Client: The target is UPF0102 protein E6K49_11195 from a Gammaproteobacteria bacterium.

Target sequence: MLTARQRIGRRAEDIAAEFLHAKGLAVLERNYRRRLGELDVIARQGDVLVIAEVRTRASDAYGGAAASVNARKQRRLIRAAAQLIQQRKNLARLRVRFDVIVVSEPDAEKPRVEWIQHAFQA

Starting nanobody: EVQLVESGGGLVQPGRSLTLSCAASGFTVSDYYVGWYRQAPGKQRELVAAILLKFEVYADSVKGRFTISRDNAKNSIYLQMNSLRPEDTALYYCAAIDMETDDEYWGQGTQVTVSS

Consultant: The structures and outcomes here are computed predictions, plausible but not confirmed by measurement.

Client: With each chain numbered sequentially, the first round takes the binder from F to R at position 55 and I to Q at position 97. What happens?

Consultant: The variant comes out behind the start in the prediction, so the start remains the current lead. F55, in CDR2, nestles among target I78, A81, A82, I85, V96, F98 and A122, while I97, in CDR3, only grazes target R79. The variant cannot be placed reliably. Charged arginine probably suits that hydrophobic pocket poorly, though either mutation could contribute.

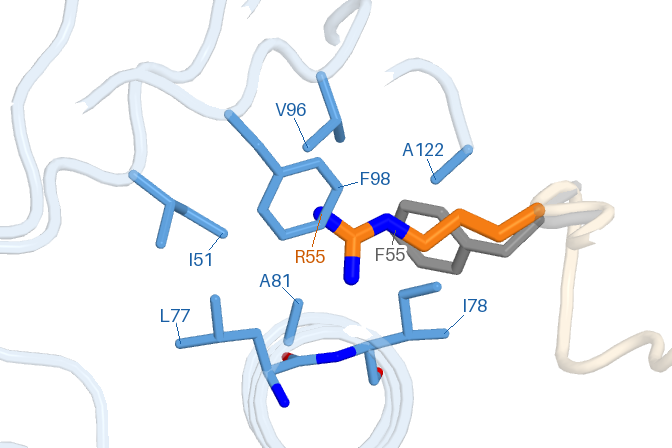
F to R at position 55, overlaid on the earlier pose near target I78, V96 and F98, with the old side chain gray, the new one orange and target residues blue. These views use one predicted model apiece and draw its polar contacts as dashes; the text follows the consensus of the predictions, so the two can differ.

Client: What about K to R at position 54 with E to I at position 56?

Consultant: The modelled interface improves, and both CDR2 mutations enter the current lead. Like the lysine, R54 hydrogen-bonds to the backbone of target A92 and L94, and position 56 still just brushes target Q121 and A122. These unchanged contacts don't explain the gain.

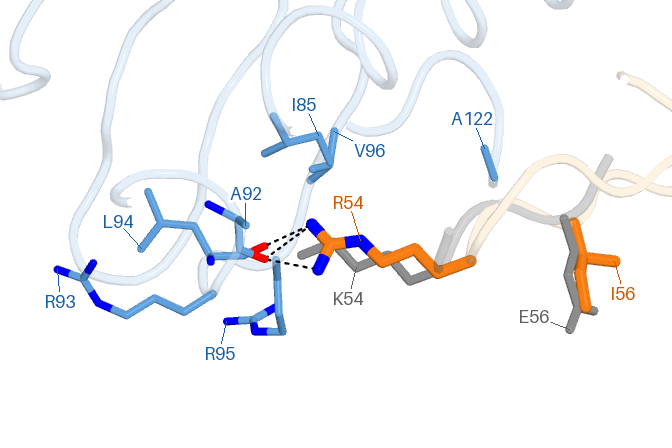
K to R at position 54 and E to I at position 56, with target A92, L94 and A122.

Client: And R to F at position 54 alone?

Consultant: The predicted effect is strongly negative. Phenylalanine's side chain cannot donate the hydrogen bonds that arginine gives to the target backbone at A92 and L94, which plausibly explains why no dependable binding arrangement emerges.

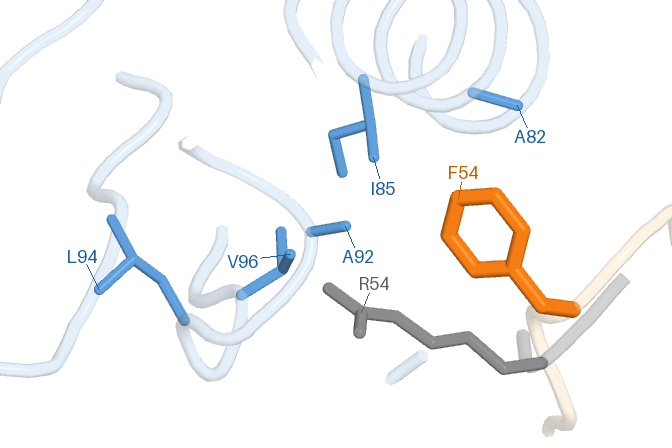
R to F at position 54, beside target I85, A92 and L94.

Client: How do D to T at position 102 and E to R at position 104 fare?

Consultant: They fall far behind the current lead in the prediction. In CDR3, D102 rests against target L36 and forms salt bridges with target R75 and R79, while E104 skims target R72 and R75. The new contacts are uncertain, but removing two acids and adding a positive charge near these arginines probably works against binding.

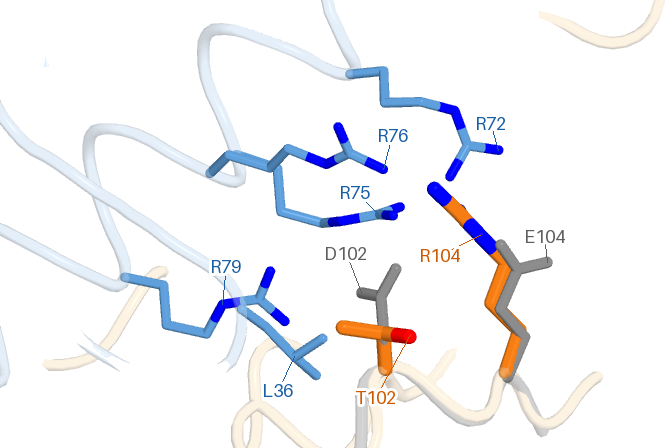
D to T at position 102 and E to R at position 104, overlaid on the earlier pose near target L36, R72, R75 and R79.

Client: Next is Y to D at position 33 with F to L at position 55.

Consultant: That variant is much less likely to bind, by the model, and its placement is unresolved. Y33, in CDR1, lies against target R75 and I78, and F55 fills the hydrophobic pocket. Both replacements are smaller and may lose packing, but their effects can't be separated.

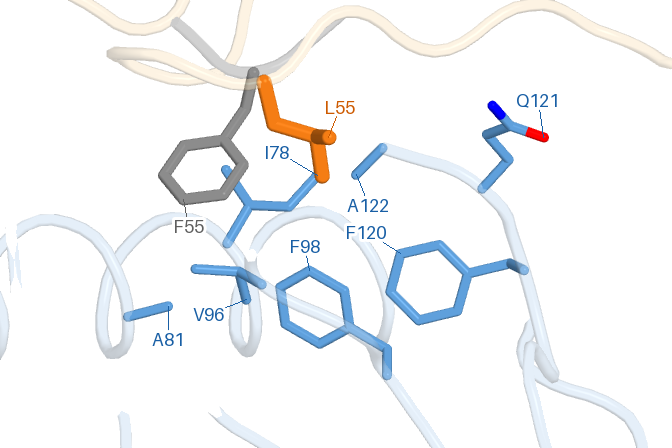
F to L at position 55, superimposed on the earlier pose among target I78, V96 and F98.

Client: What follows from R to S at position 54 and F to I at position 55?

Consultant: The modelled interface deteriorates sharply, leaving no trustworthy geometry. Serine is probably too short to reach the backbone of target A92 and L94, and branched isoleucine, although hydrophobic, may not fill the pocket as a flat ring does.

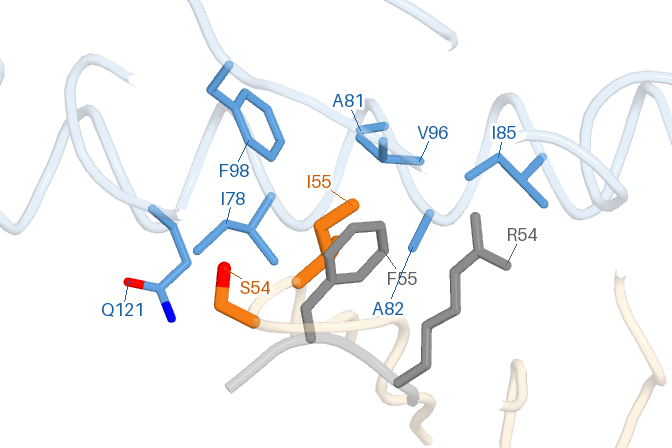
R to S at position 54 and F to I at position 55, with target I78, I85 and V96.

Client: Suppose we take L to R at position 52 and I to D at position 56.

Consultant: The predicted effect is heavily negative. L52 leans on target I78, whereas I56 has only glancing contact with target Q121 and A122. The variant's contacts are unclear, though an arginine at 52 might be repelled by target R75 and R79.

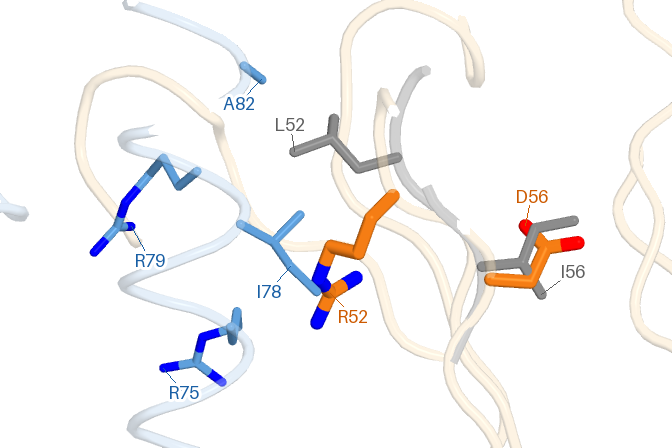
L to R at position 52 and I to D at position 56, laid onto the earlier pose near target R75, I78 and R79.

Client: What of Y to I at position 33 with E to S at position 104?

Consultant: This pair ends up far behind in the prediction, without a reliable fit. It removes the ring lying against target R75 and I78, along with an acid near target R72 and R75. Lost packing, lost charge attraction or both could be responsible.

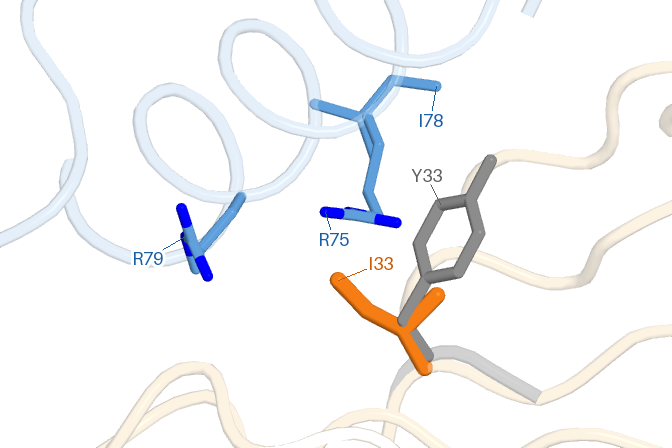
Y to I at position 33, overlaid on the earlier pose beside target R75, I78 and R79.

Client: And F to S at position 55 with D to K at position 98?

Consultant: Binding becomes far less likely, by the model, which cannot settle on a placement. Small, polar serine would presumably leave the F55 pocket mostly empty. D98 only grazes target R79, but lysine there could bring like charges together.

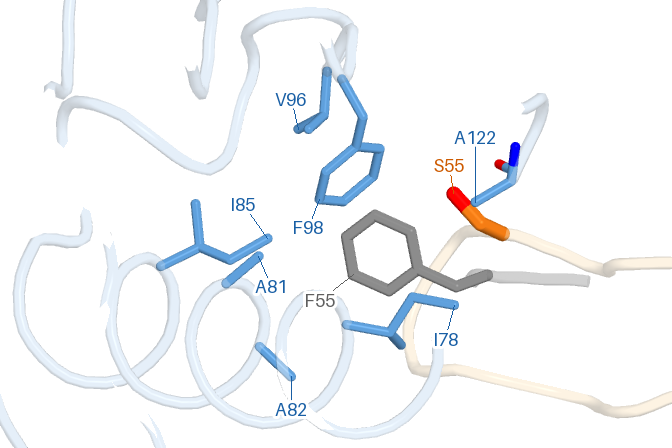
F to S at position 55, set on the earlier pose among target I78, I85, V96 and F98.

Client: This round has Y to F at position 33 and I to F at position 56.

Consultant: The predicted effect is negative, so the current lead stays. F33 keeps the contact with target R75 but loses I78. F56 brushes target A122 and no longer Q121, and binder V57 loses its packing against A122. Either the missing hydroxyl or the added bulk at 56 may shift the fit.

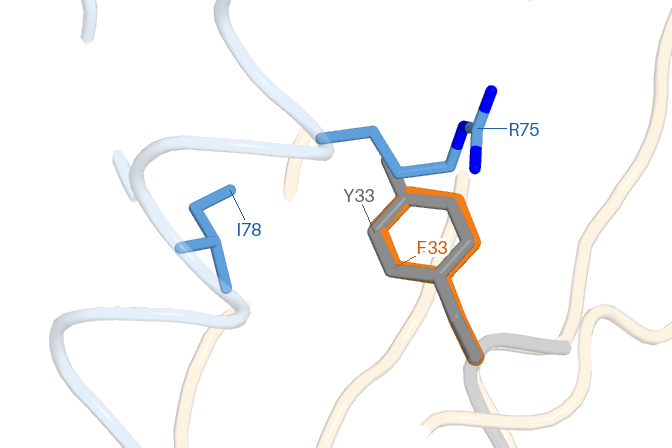
Y to F at position 33, with target R75 and I78.

Client: How about T to E at position 101 and D to W at position 102?

Consultant: The modelled interface deteriorates greatly, and the new contacts can't be trusted. T101 makes only marginal contact with target R35 and L36. Bulky, neutral tryptophan cannot replace D102's salt bridges to target R75 and R79, which may be the larger cost.

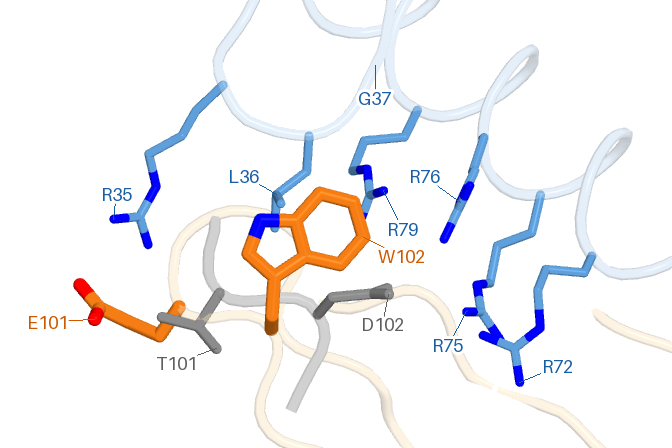
T to E at position 101 and D to W at position 102, overlaid on the earlier pose near target R35, L36, R75 and R79.

Client: What do I to D at position 97 and M to F at position 99 do?

Consultant: They come out ahead in the prediction and join the current lead. Where I97 simply rests against target R75, D97 forms salt bridges with R75 and R79, so an acid seems to suit this basic patch. F99 keeps methionine's contact with target R79 and adds Q83. Elsewhere, binder L52 gains packing against target R79, and binder F55 against target A81.

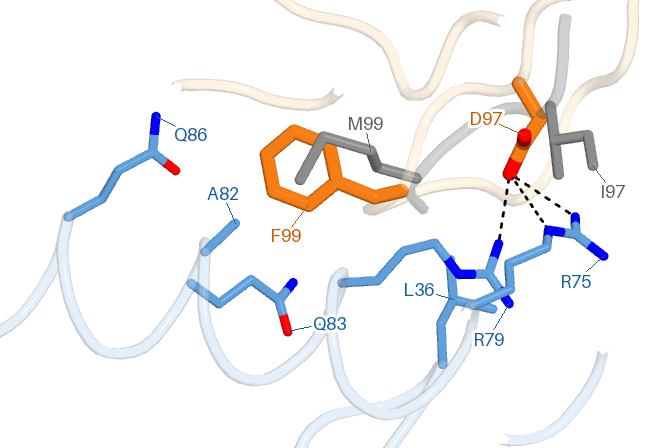
I to D at position 97 and M to F at position 99, with target R75, R79 and Q83.

Client: Then F to S at position 99 with E to W at position 100?

Consultant: By the model, this variant is much less likely to bind, and its orientation is uncertain. Serine probably gives up F99's packing against target R79 and Q83. E100 has a backbone hydrogen bond with target R35, which tryptophan could keep in principle, though its bulk may disturb the loop.

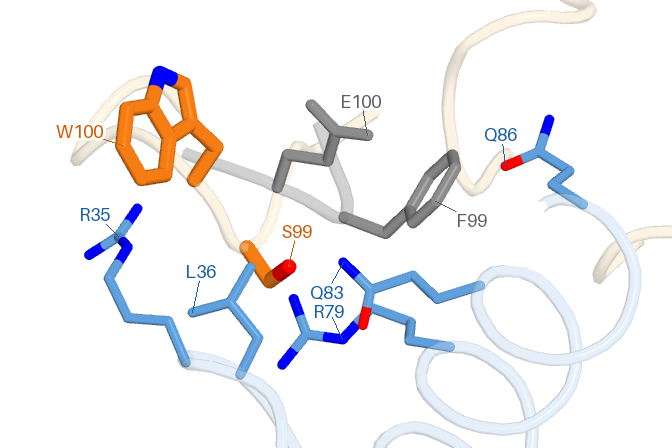
F to S at position 99 and E to W at position 100, superimposed on the earlier pose near target R35, R79 and Q83.

Client: And L to I at position 52 with E to V at position 100?

Consultant: The prediction puts them far behind, with no reliable placement. L52 sits against target I78, R79 and A82, and E100 has its backbone bond with target R35. Both replacements branch close to the backbone and might distort the loops, but the contacts don't establish a cause.

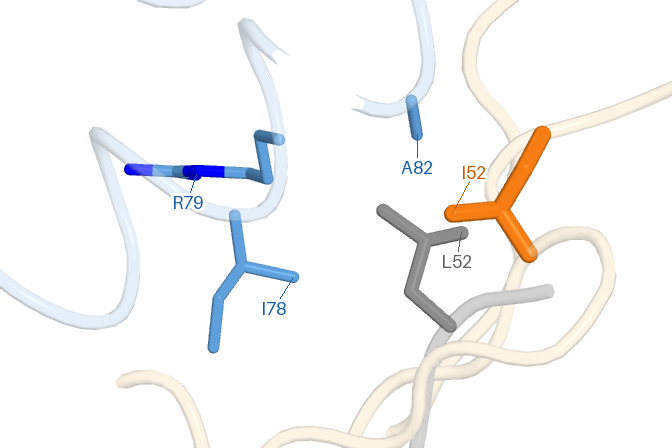
L to I at position 52, beside target I78, R79 and A82.

Client: What about D to L at position 102 by itself?

Consultant: The predicted effect is large and negative. Leucine preserves the packing against target L36, but the salt bridges to target R75 and R79 disappear. This single mutation suggests that charge is D102's main contribution.

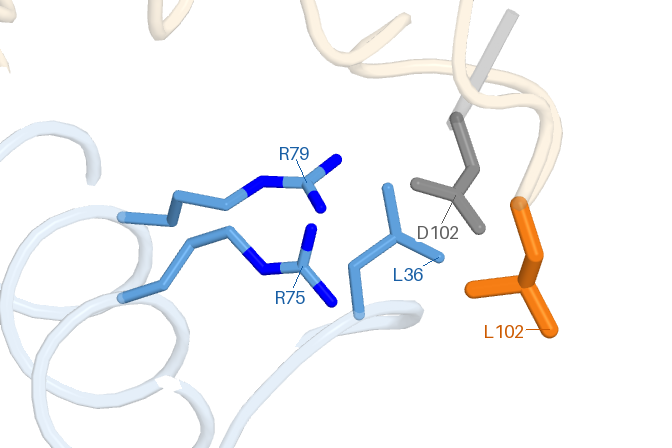
D to L at position 102, with target L36, R75 and R79.

Client: How does F to M at position 99 compare?

Consultant: The modelled interface improves, so methionine returns to the current lead. It touches target R79 but drops phenylalanine's contact with Q83, so the contacts alone don't explain the gain. Its flexible chain may simply fit more comfortably.

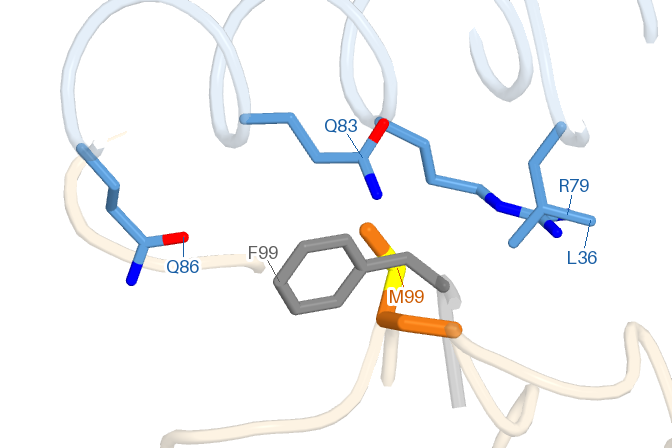
F to M at position 99, near target R79 and Q83.

Client: Take F to R at position 55 with I to T at position 56.

Consultant: That comes out far behind in the prediction and can't be positioned with confidence. I56 only skims target Q121 and A122, so the likelier cause is a charge entering the hydrophobic pocket, as in the first round.

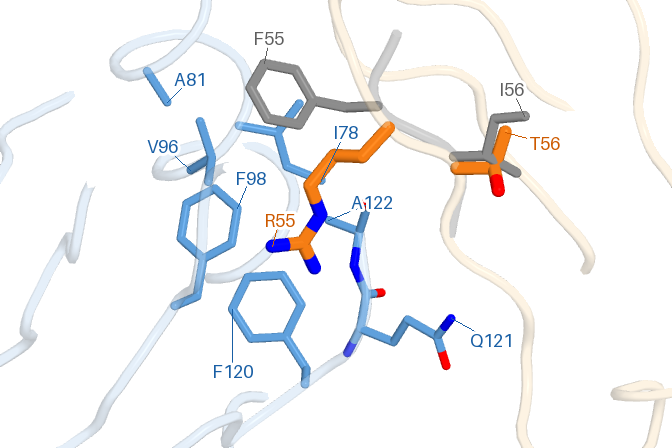
F to R at position 55 and I to T at position 56, laid onto the earlier pose near target V96, F98, Q121 and A122.

Client: And F to E at position 55 with D to E at position 97?

Consultant: The modelled interface deteriorates severely, and the geometry is unresolved. Burying glutamate in place of F55 is probably costly. E97 retains the charge that pairs with target R75 and R79, but this round can't show whether its extra length is tolerated.

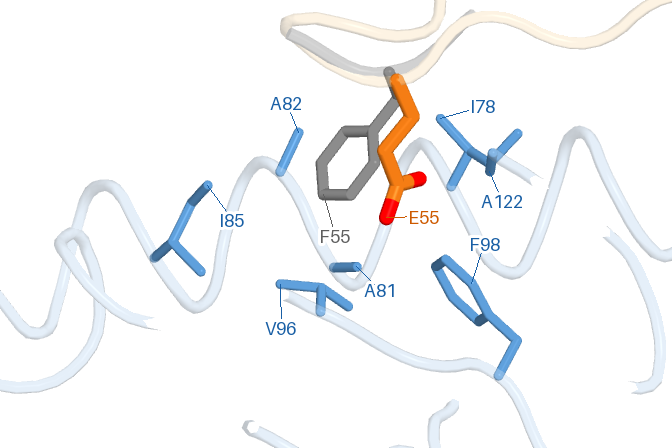
F to E at position 55, overlaid on the earlier pose among target I78, I85, V96 and F98.

Client: Which design ranks highest overall?

Consultant: The lead from round sixteen: EVQLVESGGGLVQPGRSLTLSCAASGFTVSDYYVGWYRQAPGKQRELVAAILLRFIVYADSVKGRFTISRDNAKNSIYLQMNSLRPEDTALYYCAADDMETDDEYWGQGTQVTVSS

It is far more likely to bind than the start, by the model, and its interface is confidently predicted. It carries K to R at position 54, E to I at position 56 and I to D at position 97. Only D97 separates it from the second round's lead, so that mutation earns its own credit.

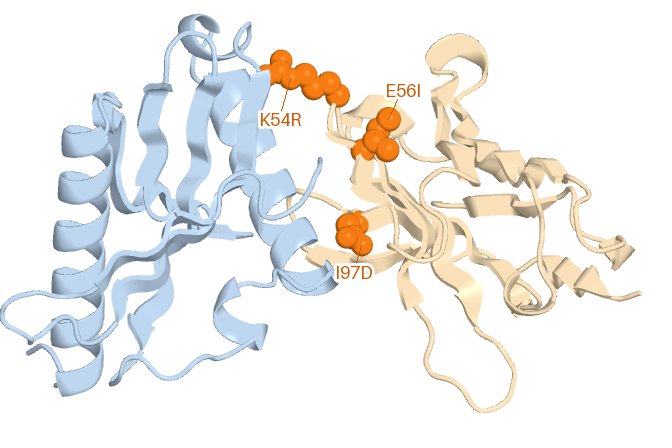
The whole final complex, with the target pale blue, the binder pale orange and side chains that differ from the start as orange spheres.

Client: So what does this target want from a binder?

Consultant: The predictions favor a hydrophobic CDR2 beside an acidic CDR3. In CDR2, that means phenylalanine at 55 for the pocket, with L52, L53 and V57 covering the target helix around I78 and A82, and a long hydrogen-bond donor at 54 for the backbone of target A92 and L94. Binder Y33 and M99 add packing along the same helix.

In CDR3, they favor aspartates at 97 and 102 to pair with target R75 and R79, supported by E104's salt bridge to target R75 and E100's backbone bond with target R35. They argue against removing the donor at 54 or the charge at 102. Every replacement of F55 or Y33, and every added positive charge near the target's arginines, also falls behind, although always alongside another mutation.